# A minibinder for the flagellar protein FlgN, one mutant at a time

The surface covered here is a long helical face of FlgN, a bacterial chaperone for flagellar proteins. Greasy side chains line its middle, and charged ones, both acidic and basic, surround them. The binder is a small protein of three helices joined by loops. Structures and binding effects alike are computed, presumably reasonable guesses from a model, and nothing here has been measured.

Target, FlgN: MEDALRRLIDVYWRERELYRQVRGHVARQRELIEAGRSYAEINAELSRKRDLLEEIATLEASVRADRELWQRRRHQLDGSLARSLMTLLAEVTGLVETLLDEERQNEILLTSRRRHGVSTAVDARRAAASYRNHSHLEGK

Starting binder: MSQGFDDILGLLRNFLAFIITNPGDPDAIKKKAKEFEEMLEEFEEEIKKKKKKDDDDDDEEELKLIKRIKKLLKKFKKR

Structure prediction before any mutation:
Amino acid sequence: MEDALRRLIDVYWRERELYRQVRGHVARQRELIEAGRSYAEINAELSRKRDLLEEIATLEASVRADRELWQRRRHQLDGSLARSLMTLLAEVTGLVETLLDEERQNEILLTSRRRHGVSTAVDARRAAASYRNHSHLEGK
Amino acid sequence: MSQGFDDILGLLRNFLAFIITNPGDPDAIKKKAKEFEEMLEEFEEEIKKKKKKDDDDDDEEELKLIKRIKKLLKKFKKR
């Protein structure tokens, strides 16, 4: 049991760092949107965020069995290790909450830019193409 | 099956990934937010059932978190 808790703590500690890096890219993307920079520059930040999320998903998969064991027995666990895991989980969850709100704000800014700024006309068609295919963002 | 912070985190991560891979598609994001809100309501009901049988301080914190997230998902739906 202690080994499963230690592996879970290690994974969520690494996730915390990766989510902090995602927040960095969200902030950079916001700056690019507000400065009227190209959609290619904005999409490069999206690509970096995707890579970080894939790394997080891999970490989550690596401890699935440990997480299931902990979920079954967590009511029996009251040691400092179990408390540390709960504190860390709450912190990581709070980071993702913050990230979701930050992403919501960026989406609003992009929509607003499309309506107002990109109607400097010449790029309206290019802007629309950039939006239509998310799997295409990184190079197509 | 126990619902907890880790299950809620998994749902949030999936929604975040959806937003990042569907930029500039507010209709798709709104639909997905509705789907996640529905899943959270199921989690909320399961936690309430568990709380009636075996009251746990973690269950209360999880319910508070679900309420905050539902508020956030409503902001995505108000496009």

On the target, Tyr19, Leu53, Val96, Leu99 and Leu100 form much of the greasy centre. Around them lie Glu15, Glu60, Glu97, Asp101 and Glu107, with Arg74 and Arg104 supplying positive charge. The binder's helix 1 lies along the centre, and helix 3 runs beside it. Each mutant below is built on the running best, and its mutations are judged together.

1. What happens with R13K, F43W and D58E? In the binder, Arg13 on helix 1 rests against the target's Ile56, Phe43 on helix 2 has no steady contact, and Asp58 on helix 3 only just reaches Arg74 and Met86. Computed binding goes up, and all three mutations are carried forward. Lys13 now forms salt bridges with the target's Glu15 and Glu60 and lies against Tyr19, while Glu58 pairs with Arg74 and meets His75. Trp43 still touches nothing steadily. The new pairings of opposite charge probably help, though the mutations can't be separated.

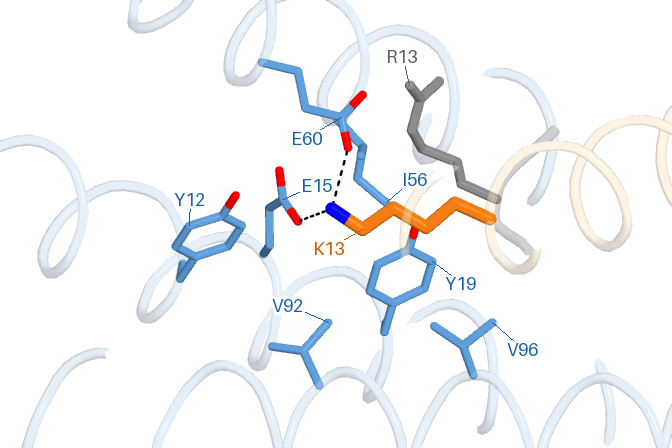
Close-up of R13K, with the old side chain in gray, the new one in orange and target residues in blue, including Glu15, Tyr19 and Glu60. Dashes in these pictures mark polar contacts in a single prediction; the text goes by what most predictions agree on, which may be fewer bonds.

2. Can one greasy side chain stand in for another in F5L, I20F and I29M? Phe5 sits on the target's Leu89, Ile20 on Lys49 and Leu53, and Ile29 on Glu107. Predicted binding is essentially unchanged, so the running best stays. Phe20 spreads further, over Val22, Leu46, Lys49, Leu53 and Glu103; Leu5 also meets more of the target, and Met29 keeps Glu107. Helix 1's Leu16 loses its contact with Val96, which may offset some of the gain.

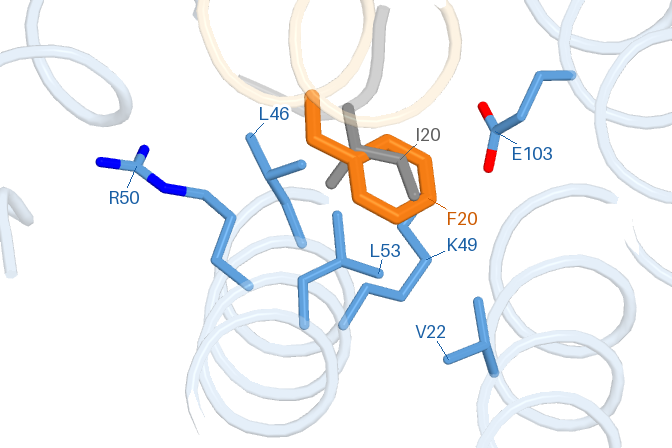
Close-up of I20F near the target's Val22, Leu46, Leu53 and Glu103.

3. How does the interface take L16Q, L72Y and R79P? Leu16 nestles among the target's Tyr19, Val96, Leu99 and Leu100. Leu72 leans on Glu97 and Leu100, and Arg79, at the tail, lies along Glu107. This mutant is a much poorer predicted binder and is dropped. Tyr72 gains a hydrogen bond to Glu97, but Gln16 loses Tyr19 and Pro79 scarcely reaches the target. A likely contributor is Gln16, whose polar end suits greasy surroundings badly.

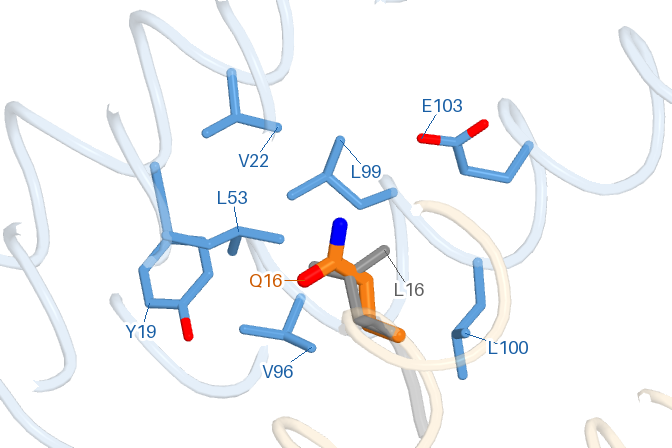
Close-up of L16Q among the target's Tyr19, Val96, Leu99 and Leu100.

4. What do K13A, I19Y and K75R do together? Lys13 holds its two salt bridges with the target's Glu15 and Glu60, Ile19 is only near Leu100 and Glu103, and Lys75 pairs with Asp101 while crowding the like-charged Arg104. Computed binding goes down, and the running best stands. Tyr19 of the binder gains a hydrogen bond to the target's Glu107, and Arg75 keeps Asp101. Ala13, however, is too short and uncharged to replace either salt bridge, which is a plausible cause of the loss.

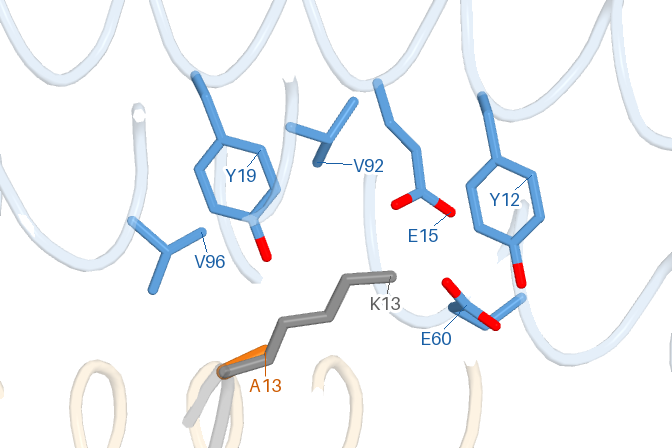
Close-up of K13A beside the target's Glu15, Tyr19 and Glu60.

5. Now consider D6N, K13V, K75F and F76Q. Asp6 forms a salt bridge with the target's Arg74 and a hydrogen bond to Gln71; Lys13 and Lys75 hold their acidic partners; Phe76 covers Leu100 and Arg104. How does this mutant compare? Its predicted binding is far weaker, and it isn't kept. Asn6 turns to Tyr12 and Arg67, Val13 meets only Val96, Phe75 finds no steady partner, and Gln76 keeps Arg104 but not Leu100. Replacing three charged side chains with neutral ones removes several salt bridges, probably at a cost.

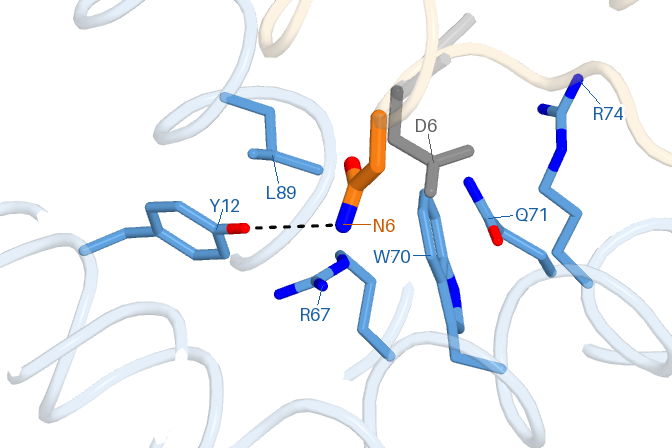
Close-up of D6N near the target's Tyr12, Arg67, Gln71 and Arg74.

6. What if helix 1 changes at two neighbouring greasy contacts, with L12F and F15R, alongside F5L and K75E? Leu12 touches the target's Val96 and Leu100, Phe15 touches Leu100, Phe5 touches Leu89, and Lys75 pairs with Asp101. Computed binding falls a long way, and the running best is unchanged. The model doesn't settle on a trustworthy placement, so there are no new contacts to read. One suspect is Arg15, which would bring a charge to a spot where Phe15 made a greasy contact.

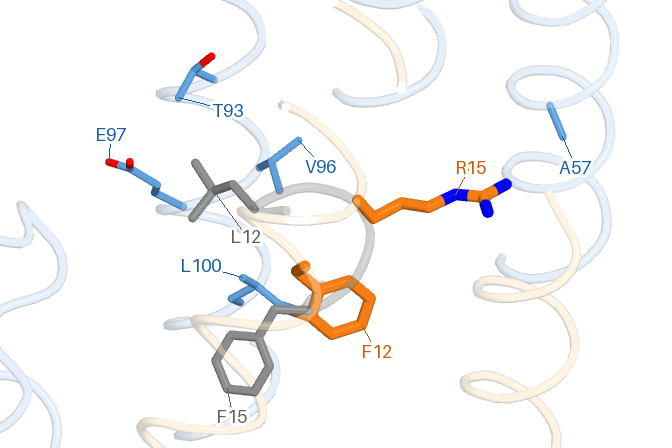
Close-up of L12F and F15R near the target's Thr93, Val96, Glu97 and Leu100.

7. Do E58D, K75G and R79L matter at the edge of the interface? Glu58 pairs with the target's Arg74 and rests on His75, Lys75 pairs with Asp101, and Arg79 lies against Glu107. The mutant is predicted to bind about as well as the running best, which remains in place. Asp58 loses steady contact and Gly75 is merely close to Arg104, yet Leu79 touches both Glu107 and Ile108. That greasy contact with Ile108 may make up for part of what is lost.

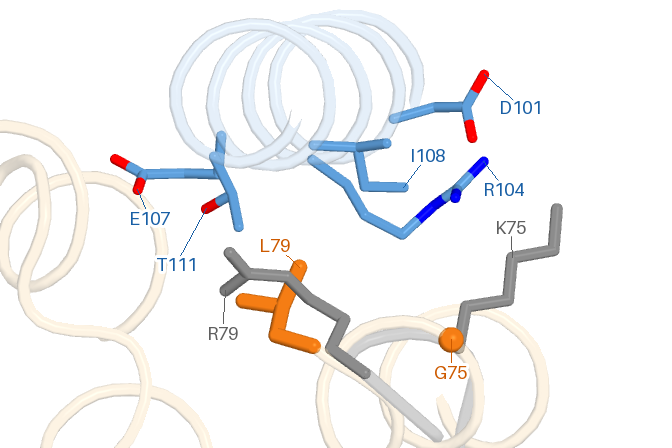
Close-up of R79L and K75G near the target's Asp101, Arg104, Glu107 and Ile108.

8. Could the tail carry the opposite charge? R79E is tried with G4Y and L65N. Arg79 lies on the target's Glu107, Gly4 comes only near Arg74, and Leu65 sits on Thr93. Predicted binding holds level, and nothing is carried forward. Glu79 forms a salt bridge with Arg104 and also meets Ile108, while Tyr4 and Asn65 have no steady contact. The tail lies near both acidic and basic target residues, which may be why either charge is tolerated.

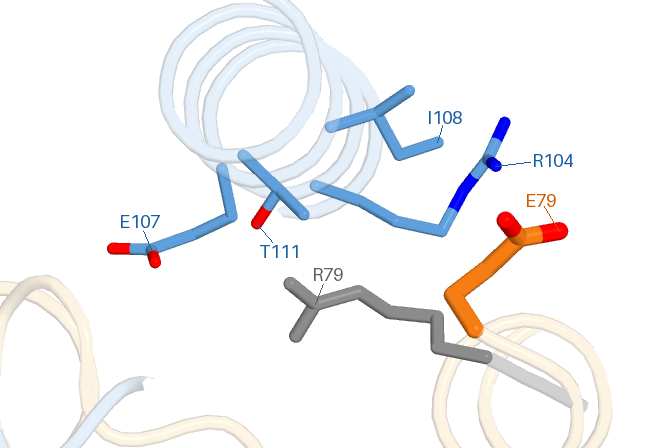
Close-up of R79E beside the target's Arg104, Glu107 and Ile108.

9. How do D56W, E58R and R68Y fare? Asp56 hovers near the target's His75, Glu58 touches that histidine and pairs with Arg74, and Arg68 forms a salt bridge with Glu97. The result is a poorer predicted binder, and the running best stays. Arg58 still meets His75 but no longer has a partner in Arg74, and Trp56 settles on nothing. Tyr68 keeps Glu97 through a hydrogen bond; swapping a full positive charge for a neutral side chain there may weaken the attraction.

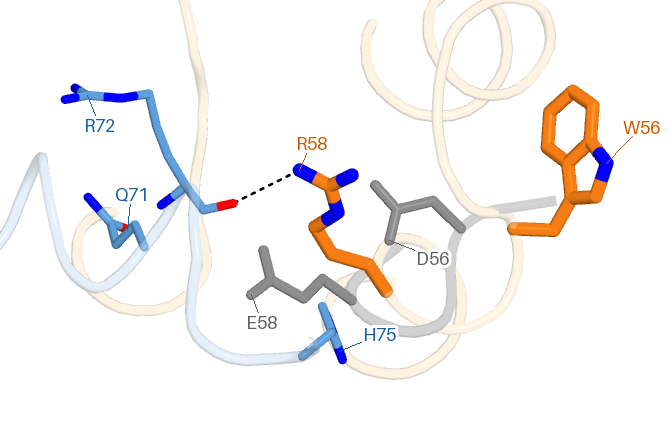
Close-up of E58R and D56W near the target's Gln71, Arg72 and His75, with the old binder laid onto the new pose.

10. What follows from reworking both ends with S2P, G4D, F5P and R79L? Ser2 touches nothing steadily, Gly4 is only near the target's Arg74, Phe5 rests on Leu89, and Arg79 lies against Glu107. Computed binding goes up, and this mutant becomes the running best, with all four mutations retained. Leu79 now sits on Ile108, a sensible greasy match, but Pro2, Asp4 and Pro5 make no steady contacts and Leu89 is given up. The contacts therefore explain only part of the gain.

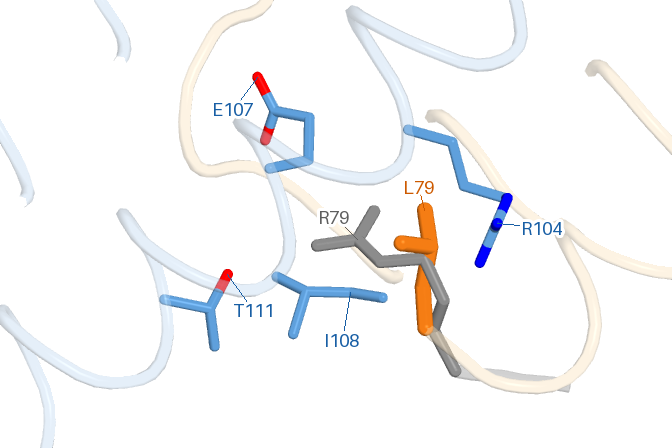
Close-up of R79L near the target's Arg104, Glu107, Ile108 and Thr111.

11. Is a similar side chain enough in F15L, L16V, I29R and R68K? Phe15 touches the target's Leu100, Leu16 fills the space among Tyr19, Val96, Leu99 and Leu100, Ile29 meets Glu107, and Arg68 pairs with Glu97. Predicted binding is much weaker, so the running best is kept. Arg29 gains a salt bridge with Glu107, Lys68 keeps its own with Glu97, and Leu15 still reaches Leu100. Val16 loses Tyr19, and its smaller size probably leaves that space less well filled.

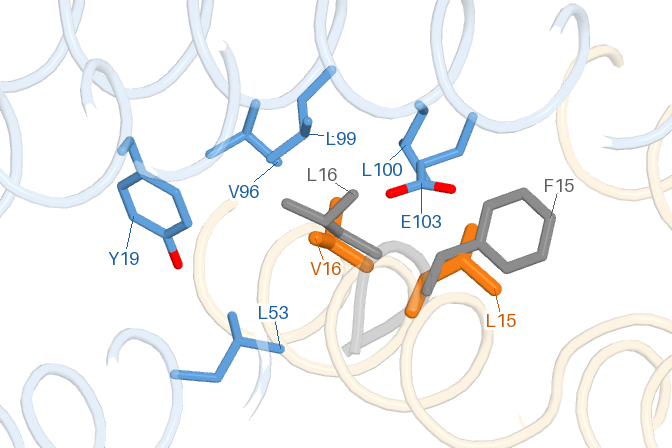
Close-up of L16V and F15L near the target's Tyr19, Val96, Leu99 and Leu100.

12. What does reversing a charge do? K13E comes with L16Q, E58M and L79Q. Lys13 pairs with the target's Glu15 and Glu60, Leu16 sits in the greasy centre, Glu58 has a hydrogen bond to His75, and Leu79 rests on Ile108. The mutant is a far poorer predicted binder and is set aside. Gln16 gains a hydrogen bond to Glu103, and Met58 and Gln79 keep some contact. Glu13, though, hydrogen-bonds to Tyr19 while facing two acids of its own charge, a likely source of repulsion.

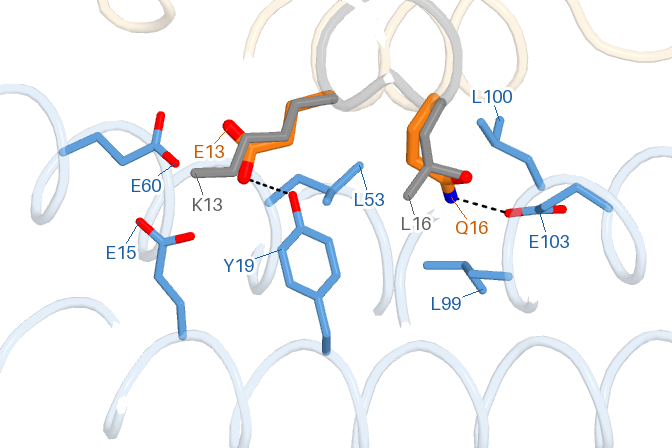
Close-up of L16Q and K13E near the target's Glu15, Tyr19, Glu60 and Glu103.

13. Would a new positive charge pay off in I19K, accompanied by D25E, P26T and F76I? Ile19 comes only near the target's Leu100, Glu103 and Glu107, Asp25 and Pro26 lie at the fringe, and Phe76 covers Leu100 and Arg104. Computed binding drops, and the running best holds. Lys19 does form a salt bridge with Glu107, and Ile76 keeps both its partners. But Gly24's backbone hydrogen bond to Glu107 and Ile29's contact with it disappear, so the new salt bridge may simply replace older contacts.

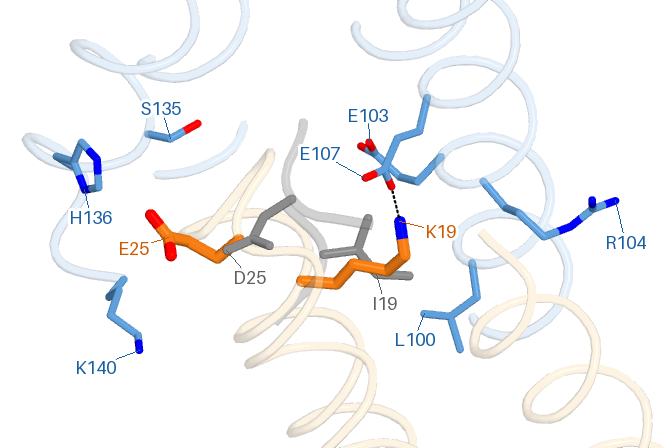
Close-up of I19K and D25E near the target's Leu100, Glu103, Arg104 and Glu107.

14. Can a greasy side chain replace the lysine in K13I, made with E58G and F76I? Lys13 has its salt bridges with the target's Glu15 and Glu60, Glu58 holds His75, and Phe76 covers Leu100 and Arg104. Predicted binding is far weaker, and the running best is unchanged. Ile13 still touches Tyr19 and Glu60, Gly58 touches nothing steadily, and Ile76 retains only Arg104. Ile13 can't answer the two negative charges, which probably contributes to the loss.

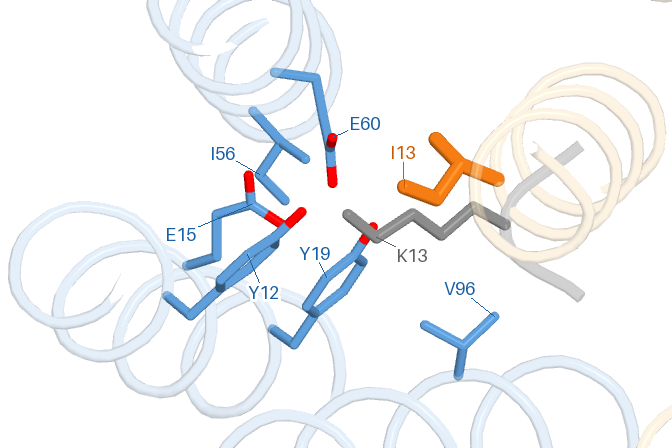
Close-up of K13I near the target's Glu15, Tyr19, Ile56 and Glu60.

15. How much change does helix 1 accept from L12Q, K13P, F15S and N22R? Leu12 and Phe15 both touch the target's Leu100, with Leu12 also on Val96; Lys13 pairs with Glu15 and Glu60; Asn22 makes no steady contact. Computed binding drops steeply, and the mutant is discarded. No reliable placement emerges, so its contacts can't be described. Polar Gln12 and Ser15 in place of greasy side chains offer one reasonable explanation.

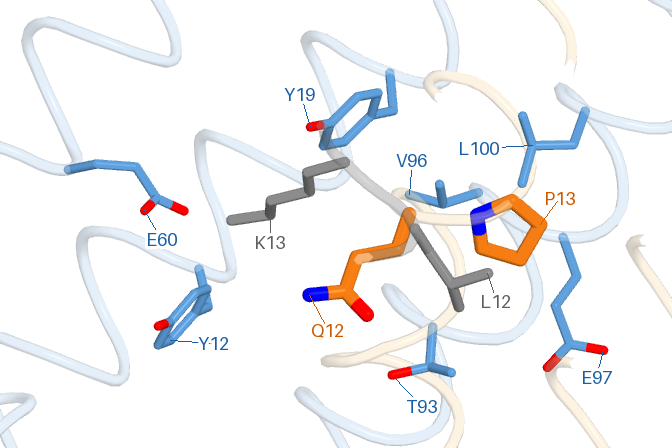
Close-up of L12Q and K13P near the target's Tyr19, Glu60, Val96 and Leu100, with the variant laid onto the earlier design's pose.

16. What if several side chains are trimmed at once, by I19V, L65G, K75G and F76V? Ile19 is only near the target's Leu100, Glu103 and Glu107, Leu65 sits on Thr93, Lys75 pairs with Asp101, and Phe76 covers Leu100 and Arg104. The mutant is a poorer predicted binder, and the running best remains. Val19 meets Leu100, but Gly65 has no steady contact, Gly75 is just near Arg104, and Val76 loses Leu100. Less greasy surface in contact is a plausible reason.

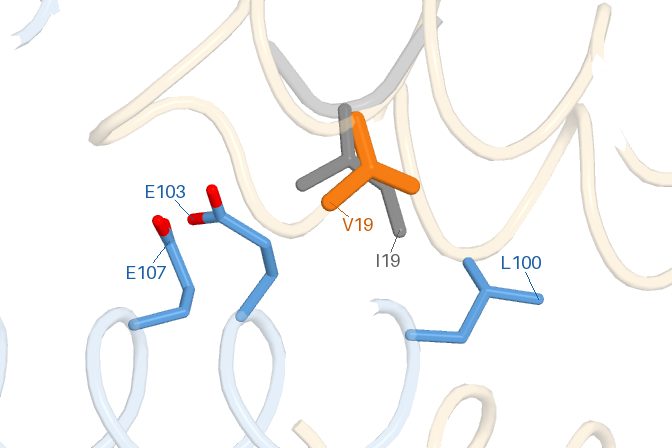
Close-up of I19V near the target's Leu100, Glu103 and Glu107.

17. And what of L9N, F15Y, E58G and I69T? Leu9 lies on the target's Val92 and Thr93, Phe15 on Leu100, Glu58 on His75, and Ile69 on Glu97. Predicted binding stays about level, and the running best is retained. Asn9 swaps Val92 for Leu89 and gains a hydrogen bond to Thr93, Tyr15 keeps Leu100, Gly58 loses its contact, and Thr69 is barely within reach of Glu97. Tyrosine is still aromatic, which may be why position 15 accepts it.

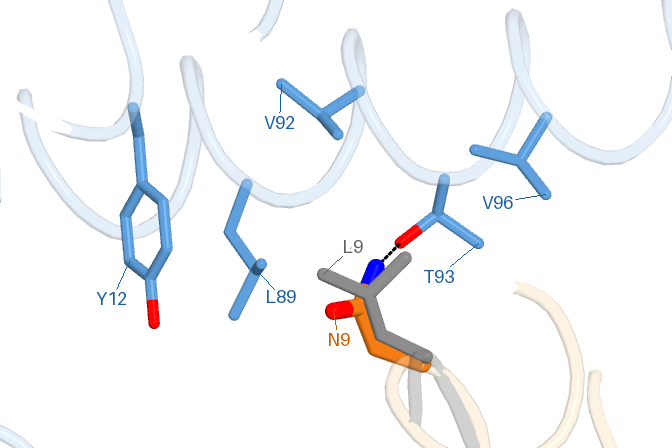
Close-up of L9N near the target's Leu89, Val92, Thr93 and Val96.

The overall best is therefore the mutant from paragraph 10. It carries S2P, G4D, F5P, R13K, F43W, D58E and R79L, and is a better predicted binder than the start.

Final binder: MPQDPDDILGLLKNFLAFIITNPGDPDAIKKKAKEFEEMLEEWEEEIKKKKKKDDDDEDEEELKLIKRIKKLLKKFKKL

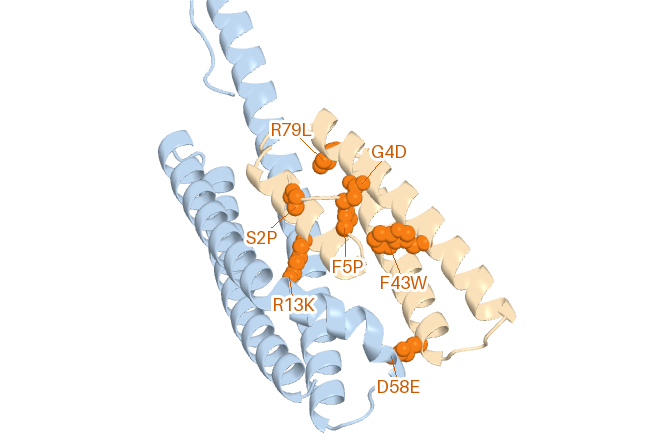
The whole final complex, with the target in pale blue, the binder in pale orange and the side chains that differ from the start as orange spheres.

What does this target want from a binder? The predictions favor a greasy helix 1 against the centre of FlgN. Leucine suits position 16, facing Tyr19, Val96, Leu99 and Leu100: glutamine and valine there appear only in mutants that lose heavily. Leucine also looks best at 12, and an aromatic at 15, where tyrosine is tolerated but leucine, arginine and serine occur only in large losses. Position 13 favors lysine, facing Glu15 and Glu60; neutral, acidic and proline replacements all sit in weaker mutants. On helix 3, phenylalanine at 76 and arginine at 68 look worth keeping, though companion mutations blur the evidence.

The edges are more forgiving. Positions 58 and 75 each accept glycine in at least one mutant that holds level, despite lost salt bridges, and the tail at 79 accepts leucine or glutamate. What the predictions advise against is polar or undersized side chains in the greasy centre, negative charge beside Glu15 and Glu60, and trust in a single new salt bridge or hydrogen bond to rescue a mutant. Since mutations always came in groups, each of these lessons is a lead to test one change at a time.